# Side-chain replacements in a minibinder against a SigE family sigma factor

Target, a SigE family RNA polymerase sigma factor from Actinomycetota (possibly a single domain): MSPPAAWHDDLLALYRERYEPMVRLAYLLTANRSVAEEIVQDAFVSVHRRWDHATSPGGYLRTTVVNNARSWHRRRALEERRRPARPVDAGLPADEMWDMLQRLPDRQRAAVVLRFYEDLPDADIARILGCRLPTVRTAVHRGLSALRKEMQG

Starting minibinder, 69 residues: SRRRLREFKARLTRRFKRAIRAIQRSGSSRSSRRFERFEDFFSADSLLAFYLAMFKFYQRLADAILDDD

This is the structural model for those sequences.
Amino acid sequence: MSPPAAWHDDLLALYRERYEPMVRLAYLLTANRSVAEEIVQDAFVSVHRRWDHATSPGGYLRTTVVNNARSWHRRRALEERRRPARPVDAGLPADEMWDMLQRLPDRQRAAVVLRFYEDLPDADIARILGCRLPTVRTAVHRGLSALRKEMQG
Amino acid sequence: SRRRLREFKARLTRRFKRAIRAIQRSGSSRSSRRFERFEDFFSADSLLAFYLAMFKFYQRLADAILDDD
């Protein structure tokens, strides 16, 4: 059933190491399991096509995943303008953090996730998001401020 | 206001510890071919790794929020 080993050993190694962590990252950004898997699978296709040009295939993979997730979320948000209100449980607030994260504006959510989930420095985040360093700092600050406001209120 | 944030962090910790324990019990029993849930995507080990990563992520967020007076 499997084809002969058409993939380079290095690409197969990257897949084994990074597939699940990248699906988790994409899931954080999209809140949708099947979309997250599709994004990551497409990102590996892109890595394969660019293998000979990639200086850092793992870095290119992450950048592709983040930006595809941002594009999907932006399109979904536009389609969901008439989205029905959803009641918030009166119980413990753990799901509240998840919901607040998903409600952040696109750049703020990506910046917060890259900073605190992926533990990346601001310069790397700026490169991934295609924006200047001060823009990353502002996005992180605004994201944290929004989360704080929601947790206190 | 800092007291409310600390209490939020404590509740978050308790909720994640409870979820992690529940996954550890489920991981020893087979959760097969039920309806489509995001948890069906992950093996027990992968789901545990995800919740541990989420726990760390949320702790770092809460700490950052507390530091930004």

The site is largely helical. Binder helix 3 runs from target E20, R24 and Y27, across a hydrophobic surface that includes L28, M97, F116 and L147, to H141 and R148. Helix 1 meets target A94, D95, M97, M151 and Q152, while helix 2 and the following loop meet target V23, Y27 and R33.

All structures and outcomes here are computed, and none has been confirmed by experiment. Each trial modifies the best design so far and is compared with it; replacements are carried forward only where stated.

## 1. L61→H

L61→H replaces a helix 3 leucine that packs against target M97, V112, F116 and L147. Introducing it is predicted to lower affinity sharply. The variant has no reliable pose, plausibly because a polar imidazole suits this hydrophobic patch poorly.

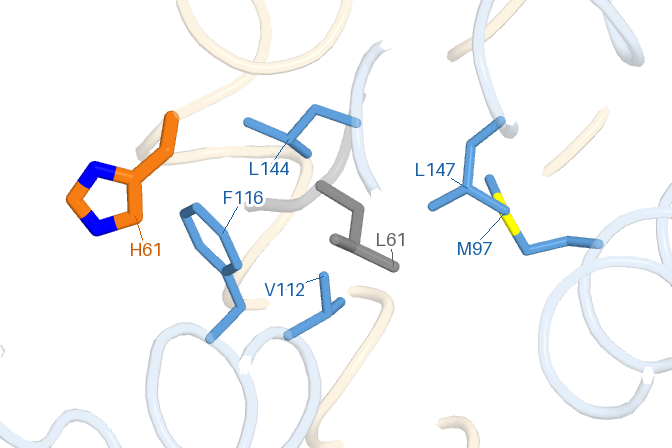
L61→H laid onto the earlier pose, with the old side chain gray, the new one orange, and target M97, V112, F116 and L147 blue. In every panel, a dashed line is a polar contact in that particular model; only those that persist from model to model count as bonds in the text.

## 2. L5→Q, R11→V, F50→L

Binder L5 touches target M151 and Q152, F50 rests on target R24 and Y27, and R11 has no stable partner. Introducing L5→Q, R11→V and F50→L greatly decreases predicted affinity. The binder cannot be placed with confidence. Lost nonpolar packing may be responsible, but the three effects are not separated.

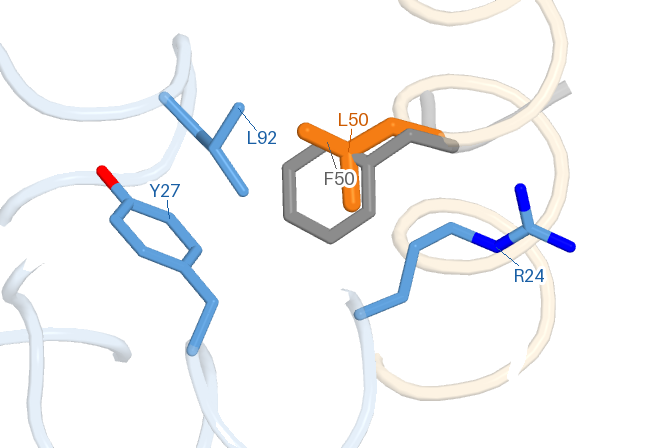
F50→L beside target R24, Y27 and L92.

## 3. L5→Y, M54→Y, I65→F

L5→Y and I65→F enlarge two residues that share target M151, and M54→Y enlarges one lying against target L28 and W98. The variant's modelled grip loosens markedly. No dependable pose emerges, and crowding by the added rings is one possible cause.

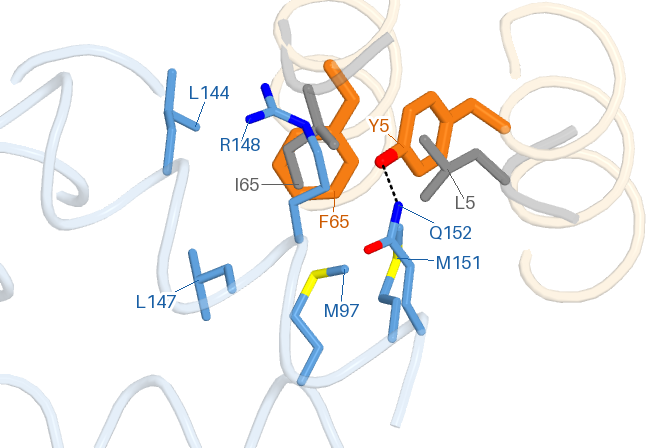
I65→F and L5→Y near target L147, R148, M151 and Q152.

## 4. F8→L, F57→L, I65→V

Binder F8 contacts target M97 and M151; F57 contacts target L28, L101, V113, F116 and Y117; and I65 contacts target L147, R148 and M151. Per the model, combining F8→L, F57→L and I65→V probably lowers affinity substantially. The binding geometry becomes uncertain. All three residues stay hydrophobic, which suggests that volume and shape also matter.

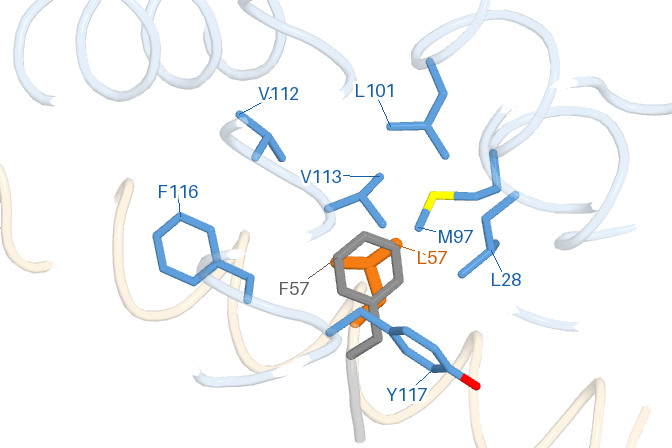
F57→L among target L28, L101, V113, F116 and Y117.

## 5. L5→V

L5→V shortens the helix 1 residue that touches target M151 and Q152. Introducing it raises predicted affinity, and it is carried forward. V5 retains only M151, while binder F8, F35 and I65 gain target M100, P93 and L144, respectively. A compact nonpolar residue may let its neighbors settle closer to the target.

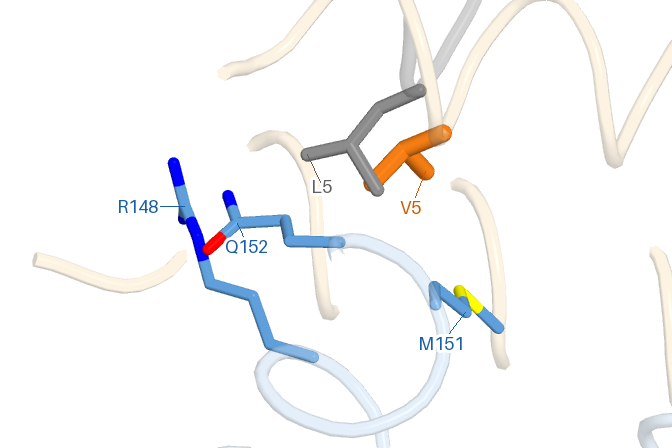
L5→V beside target R148, M151 and Q152.

## 6. F57→K

F57→K substitutes lysine for the helix 3 ring surrounded by target L28, L101, V113, F116 and Y117. Introducing it decreases computed affinity steeply. No pose is trustworthy, presumably because lysine gives up aromatic packing and brings a charge to a nonpolar pocket.

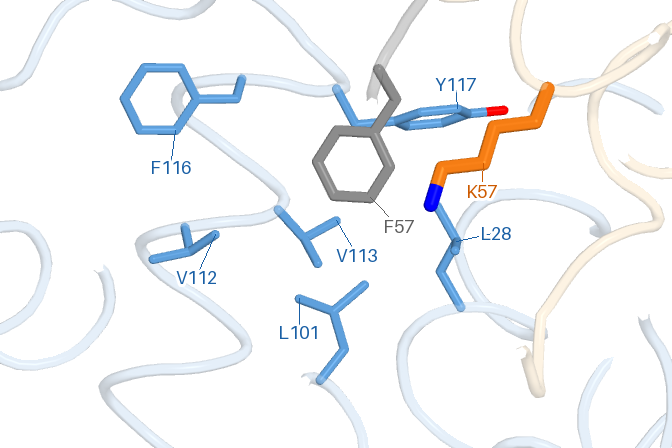
F57→K laid onto the earlier pose, among target L28, L101, V113, F116 and Y117.

## 7. F16→R

F16→R changes a helix 1 residue with no persistent target contact. The variant's predicted grip loosens considerably. R16 also finds no partner, but binder F8, F35 and F41 lose target M100, P93 and V23, respectively, while binder S1 and F38 gain target Q152 and R33. The effect appears indirect, perhaps through the packing of the binder's own helices.

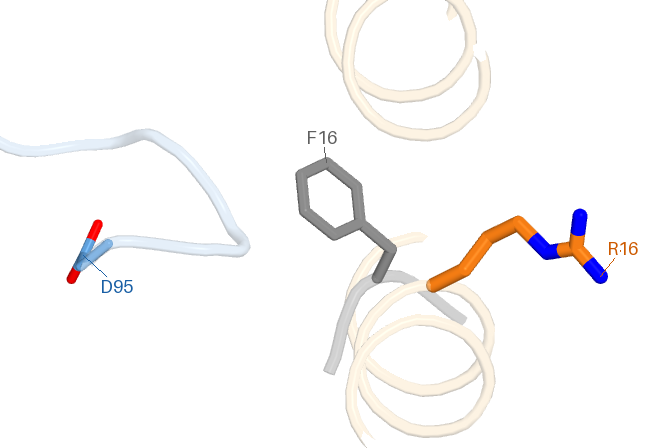
F16→R with target D95.

## 8. F50→Y, M54→Y, Y58→I

Along helix 3, F50 touches target R24, Y27 and L92; M54 touches target L28, L92 and W98; and Y58 touches target M97. Per the model, combining F50→Y, M54→Y and Y58→I probably lowers affinity. Y50 keeps only R24, Y54 trades L92 for packing and a hydrogen bond with target D95, and I58 keeps M97. The contacts gained in trial 5 disappear, so lost packing may outweigh the new bond.

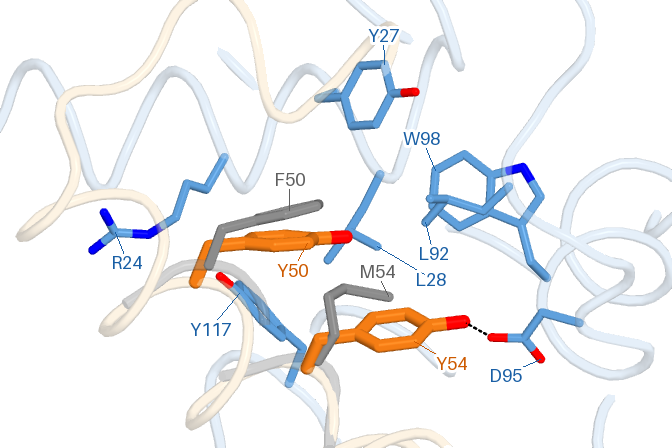
M54→Y and F50→Y with target R24, Y27, L28, L92, D95 and W98.

## 9. R4→K, F57→K, L61→H

R4→K alters a helix 1 contact with target Q152, while F57→K and L61→H alter the hydrophobic pair that shares target F116. Introducing them lowers predicted affinity severely, leaving no credible pose. The latter two were each damaging alone, so little can be inferred about R4→K.

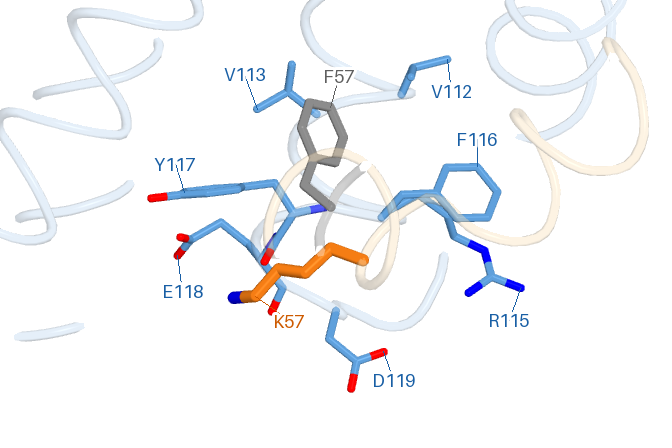
F57→K laid onto the earlier pose, near target V113, F116, Y117 and D119.

## 10. F16→H, F41→Y, A53→Y

Binder F16 lacks a stable partner, loop residue F41 touches target V23, R33 and E37, and A53 touches target Y117. Introducing F16→H, F41→Y and A53→Y strongly decreases expected affinity. Y41 keeps only R33, Y53 adds target R24, and binder I65 loses target L144. Removing F16 may contribute, as in trial 7, but is not isolated here.

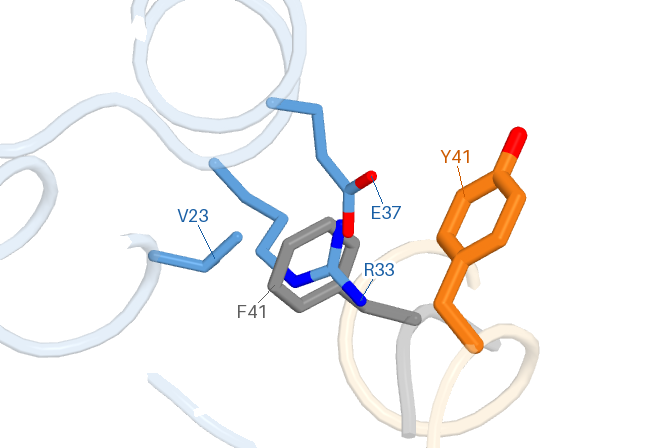
F41→Y beside target V23, R33 and E37.

## 11. R15→G

R15→G removes a helix 1 side chain that now only grazes target A94 and D95. The variant's modelled grip tightens, and the replacement is kept. G15 makes no lasting contact, but binder F8, R11 and L12 all gain target P93. Binder F35 loses that proline, and F41 loses target V23 and E37. Although glycine usually destabilizes helices, removing bulk here may let helix 1 approach the target.

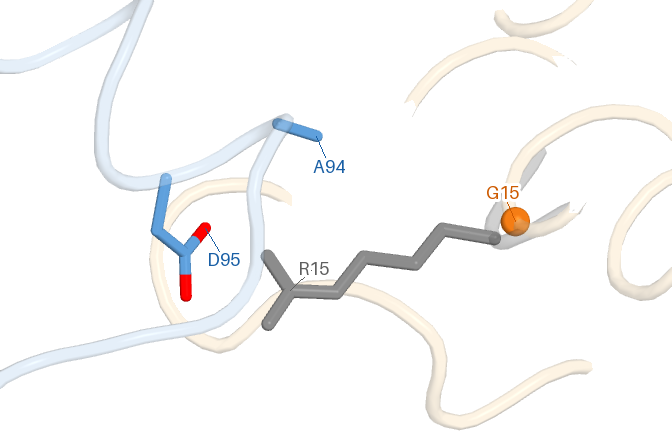
R15→G beside target A94 and D95.

## 12. L47→N, F57→K, L61→H

L47→N changes a helix 3 residue without a regular target partner, and F57→K and L61→H change two that both touch target L101 and F116. Per the model, the combination probably lowers affinity drastically. No pose is well supported. Polar residues at binder positions 57 and 61 could explain this without any effect of L47→N.

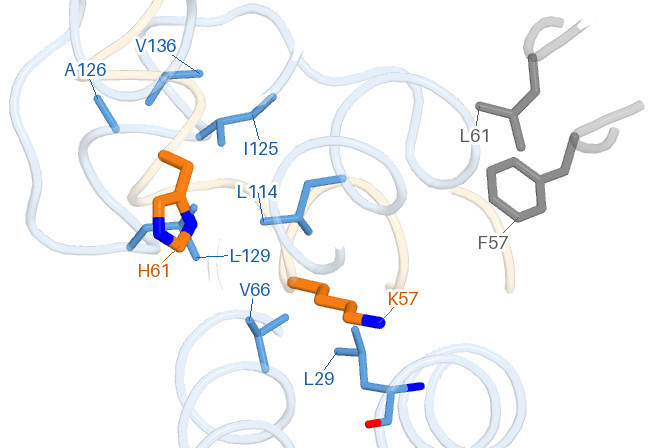
F57→K and L61→H laid onto the earlier pose, with target L29, V66, L114, I125 and L129.

## 13. L61→H

L61→H is now made alone in the design carrying V5 and G15, where the leucine contacts target M97, L101, V112, F116 and L147. Introducing it sharply lowers predicted affinity. The pose is again unresolved, suggesting that the helix 1 gains cannot offset a polar ring here.

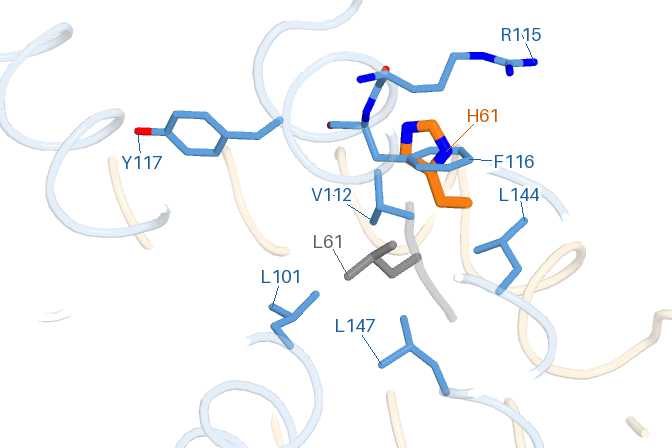
L61→H laid onto the earlier pose, among target L101, V112, F116 and L147.

## 14. L12→Q

L12→Q puts an amide in place of the helix 1 leucine resting on target P93 and A94. Introducing it greatly decreases computed affinity. Q12 holds neither contact, binder F8 and R11 lose P93, and binder F16 loses A94, although binder D69 gains target R148. The leucine seems to seat this stretch of helix.

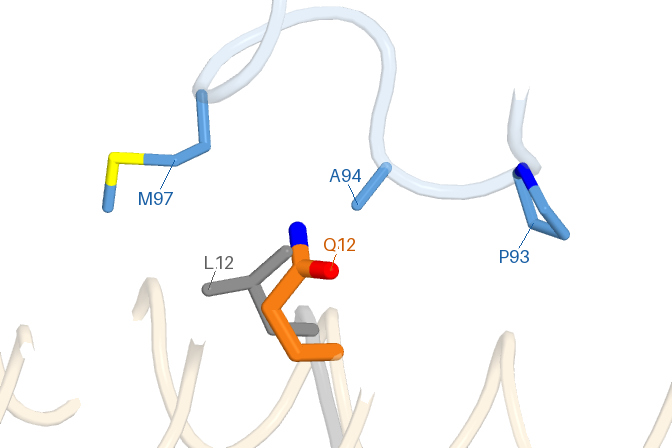
L12→Q beside target P93, A94 and M97.

## 15. S32→N, F38→M, F57→L

Binder S32 hydrogen-bonds to target D95 from a loop, F38 in helix 2 touches target V23, R24, Y27 and R33, and F57 fills its hydrophobic pocket. With S32→N, F38→M and F57→L, the predicted grip loosens. N32 loses the hydrogen bond, M38 loses target V23 and R24, and L57 no longer reaches target L101 or V113. Any of these losses could contribute.

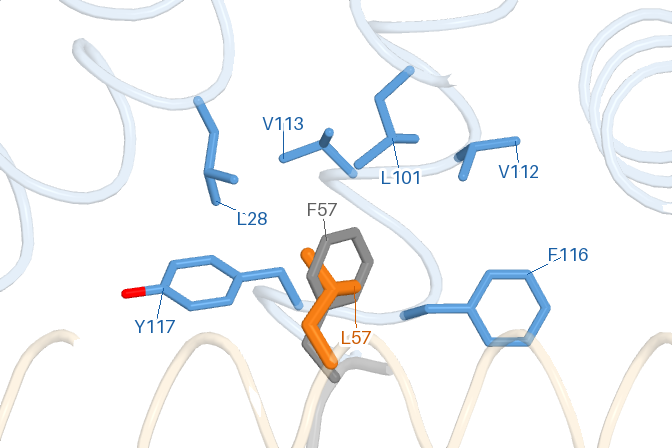
F57→L among target L28, L101, V113, F116 and Y117.

## 16. F41→G, S46→R, D68→V

Binder F41 touches target R33, S46 hydrogen-bonds to target E20, and D68, just past helix 3, brushes target H141, L144, S145 and R148. Per the model, combining F41→G, S46→R and D68→V probably boosts affinity, and all three are carried forward.

G41 has no stable contact. R46 forms a salt bridge with E20, despite lying near the like charge of target R33. V68 packs against H141, L144 and R148 and makes a backbone hydrogen bond to R148. The backbones of binder F38 and L66 gain hydrogen bonds to target R33 and R148, respectively, while binder M54 loses target W98. Charge pairing, nonpolar packing and loop flexibility may each help, but their shares are unknown.

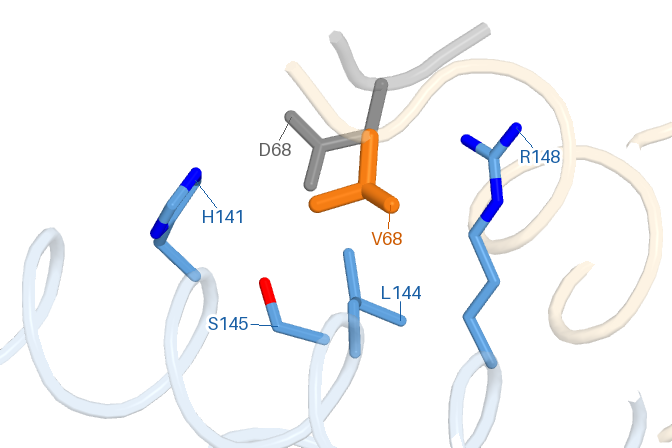
D68→V beside target H141, L144, S145 and R148.

## 17. F57→K

F57→K is made in the updated design, where the ring still contacts target L28, L101, V113, F116 and Y117. Introducing it lowers predicted affinity substantially. The pose shifts, and K57 keeps only Y117 while forming a salt bridge with target D119. Contacts also rearrange elsewhere, with binder F8 losing target P93 and F16 gaining target W98. The salt bridge apparently cannot compensate for the vacated pocket.

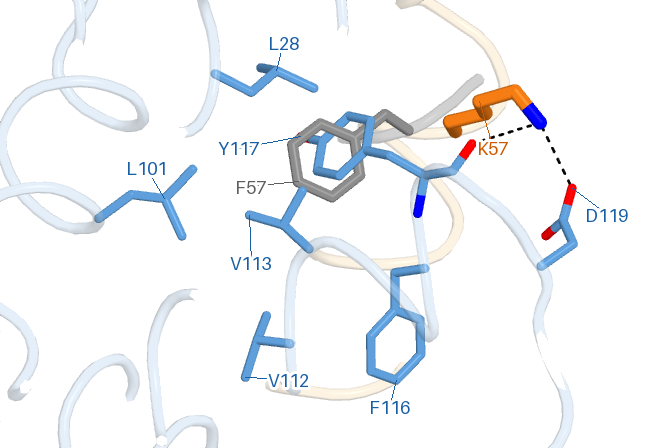
F57→K with target L28, L101, V113, F116, Y117 and D119.

## 18. R2→E, L12→Q, L61→H

Binder R2 lies near the like charge of target R148, L12 touches target P93 and A94, and L61 touches target M97, L101, F116 and L147. Introducing R2→E, L12→Q and L61→H decreases expected affinity severely, and no reliable pose results. Any benefit of reversing the charge is probably masked by the other two replacements, each unfavorable alone.

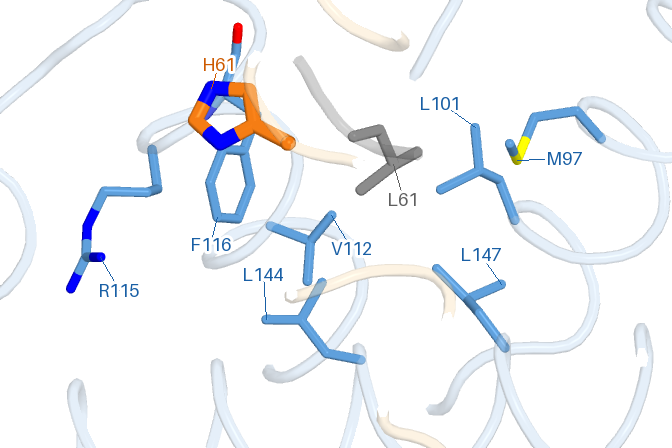
L61→H laid onto the earlier pose, among target M97, L101, F116 and L147.

## 19. L12→Q, F50→Y, F55→H

Binder L12 rests on target P93 and A94, F50 touches target R24, and F55 has no consistent partner. With L12→Q, F50→Y and F55→H, the modelled grip loosens. Q12 only skims A94, Y50 keeps R24, and H55 remains unengaged. Binder S1 and R11 lose hydrogen bonds to target Q152 and G91, although L61 regains target V112. Poorer seating of helix 1 would agree with trial 14, but the other replacements may also matter.

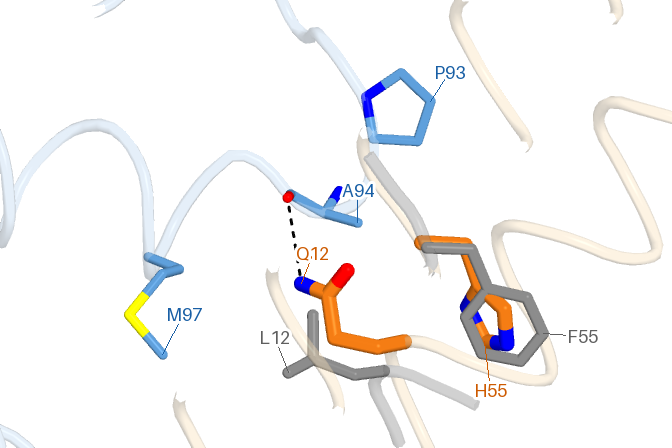
L12→Q and F55→H with target P93, A94 and M97.

## The resulting design and what the target favors

The best design overall comes from trial 16 and carries L5→V, R15→G, F41→G, S46→R and D68→V. It is predicted to bind far better than the starting design, with a confidently modelled interface.

Final sequence: SRRRVREFKARLTRGFKRAIRAIQRSGSSRSSRRFERFEDGFSADRLLAFYLAMFKFYQRLADAILDVD

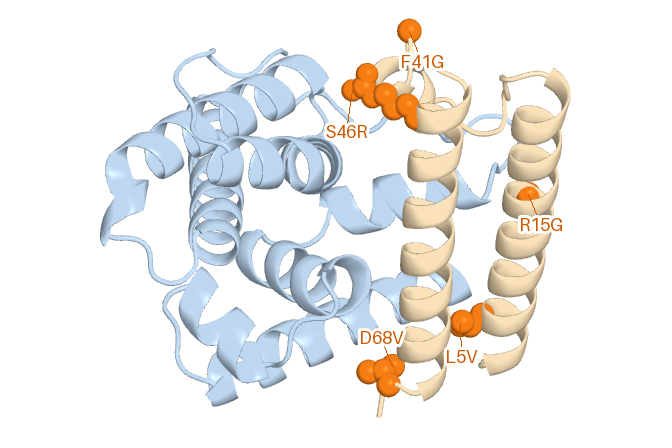
The final complex, with the target pale blue, the binder pale orange, and side chains that differ from the start as orange spheres.

The predictions favor a hydrophobic face on binder helix 3. Phenylalanine at 57 reaches target L28, L101, V113, F116 and Y117, and leucine at 61 covers target M97, L101, F116 and L147. Binder F50, M54, Y58 and I65 extend this face, with F8 and F38 adding packing from the other helices, although these six were changed only in combinations.

On helix 1, the predictions favor a compact valine at 5 against target M151, leucine at 12 against target P93 and A94, glycine over arginine at 15, and retention of phenylalanine at 16. At the edges, they favor as a set glycine at 41, arginine at 46 opposite target E20, and valine at 68 against target H141, L144 and R148.

The choices to avoid, on this computed evidence, are polar or charged residues at binder positions 12, 16, 57 and 61, and enlarging or shrinking several packing residues at once. New hydrogen bonds and salt bridges appear worthwhile only when the central hydrophobic packing is preserved.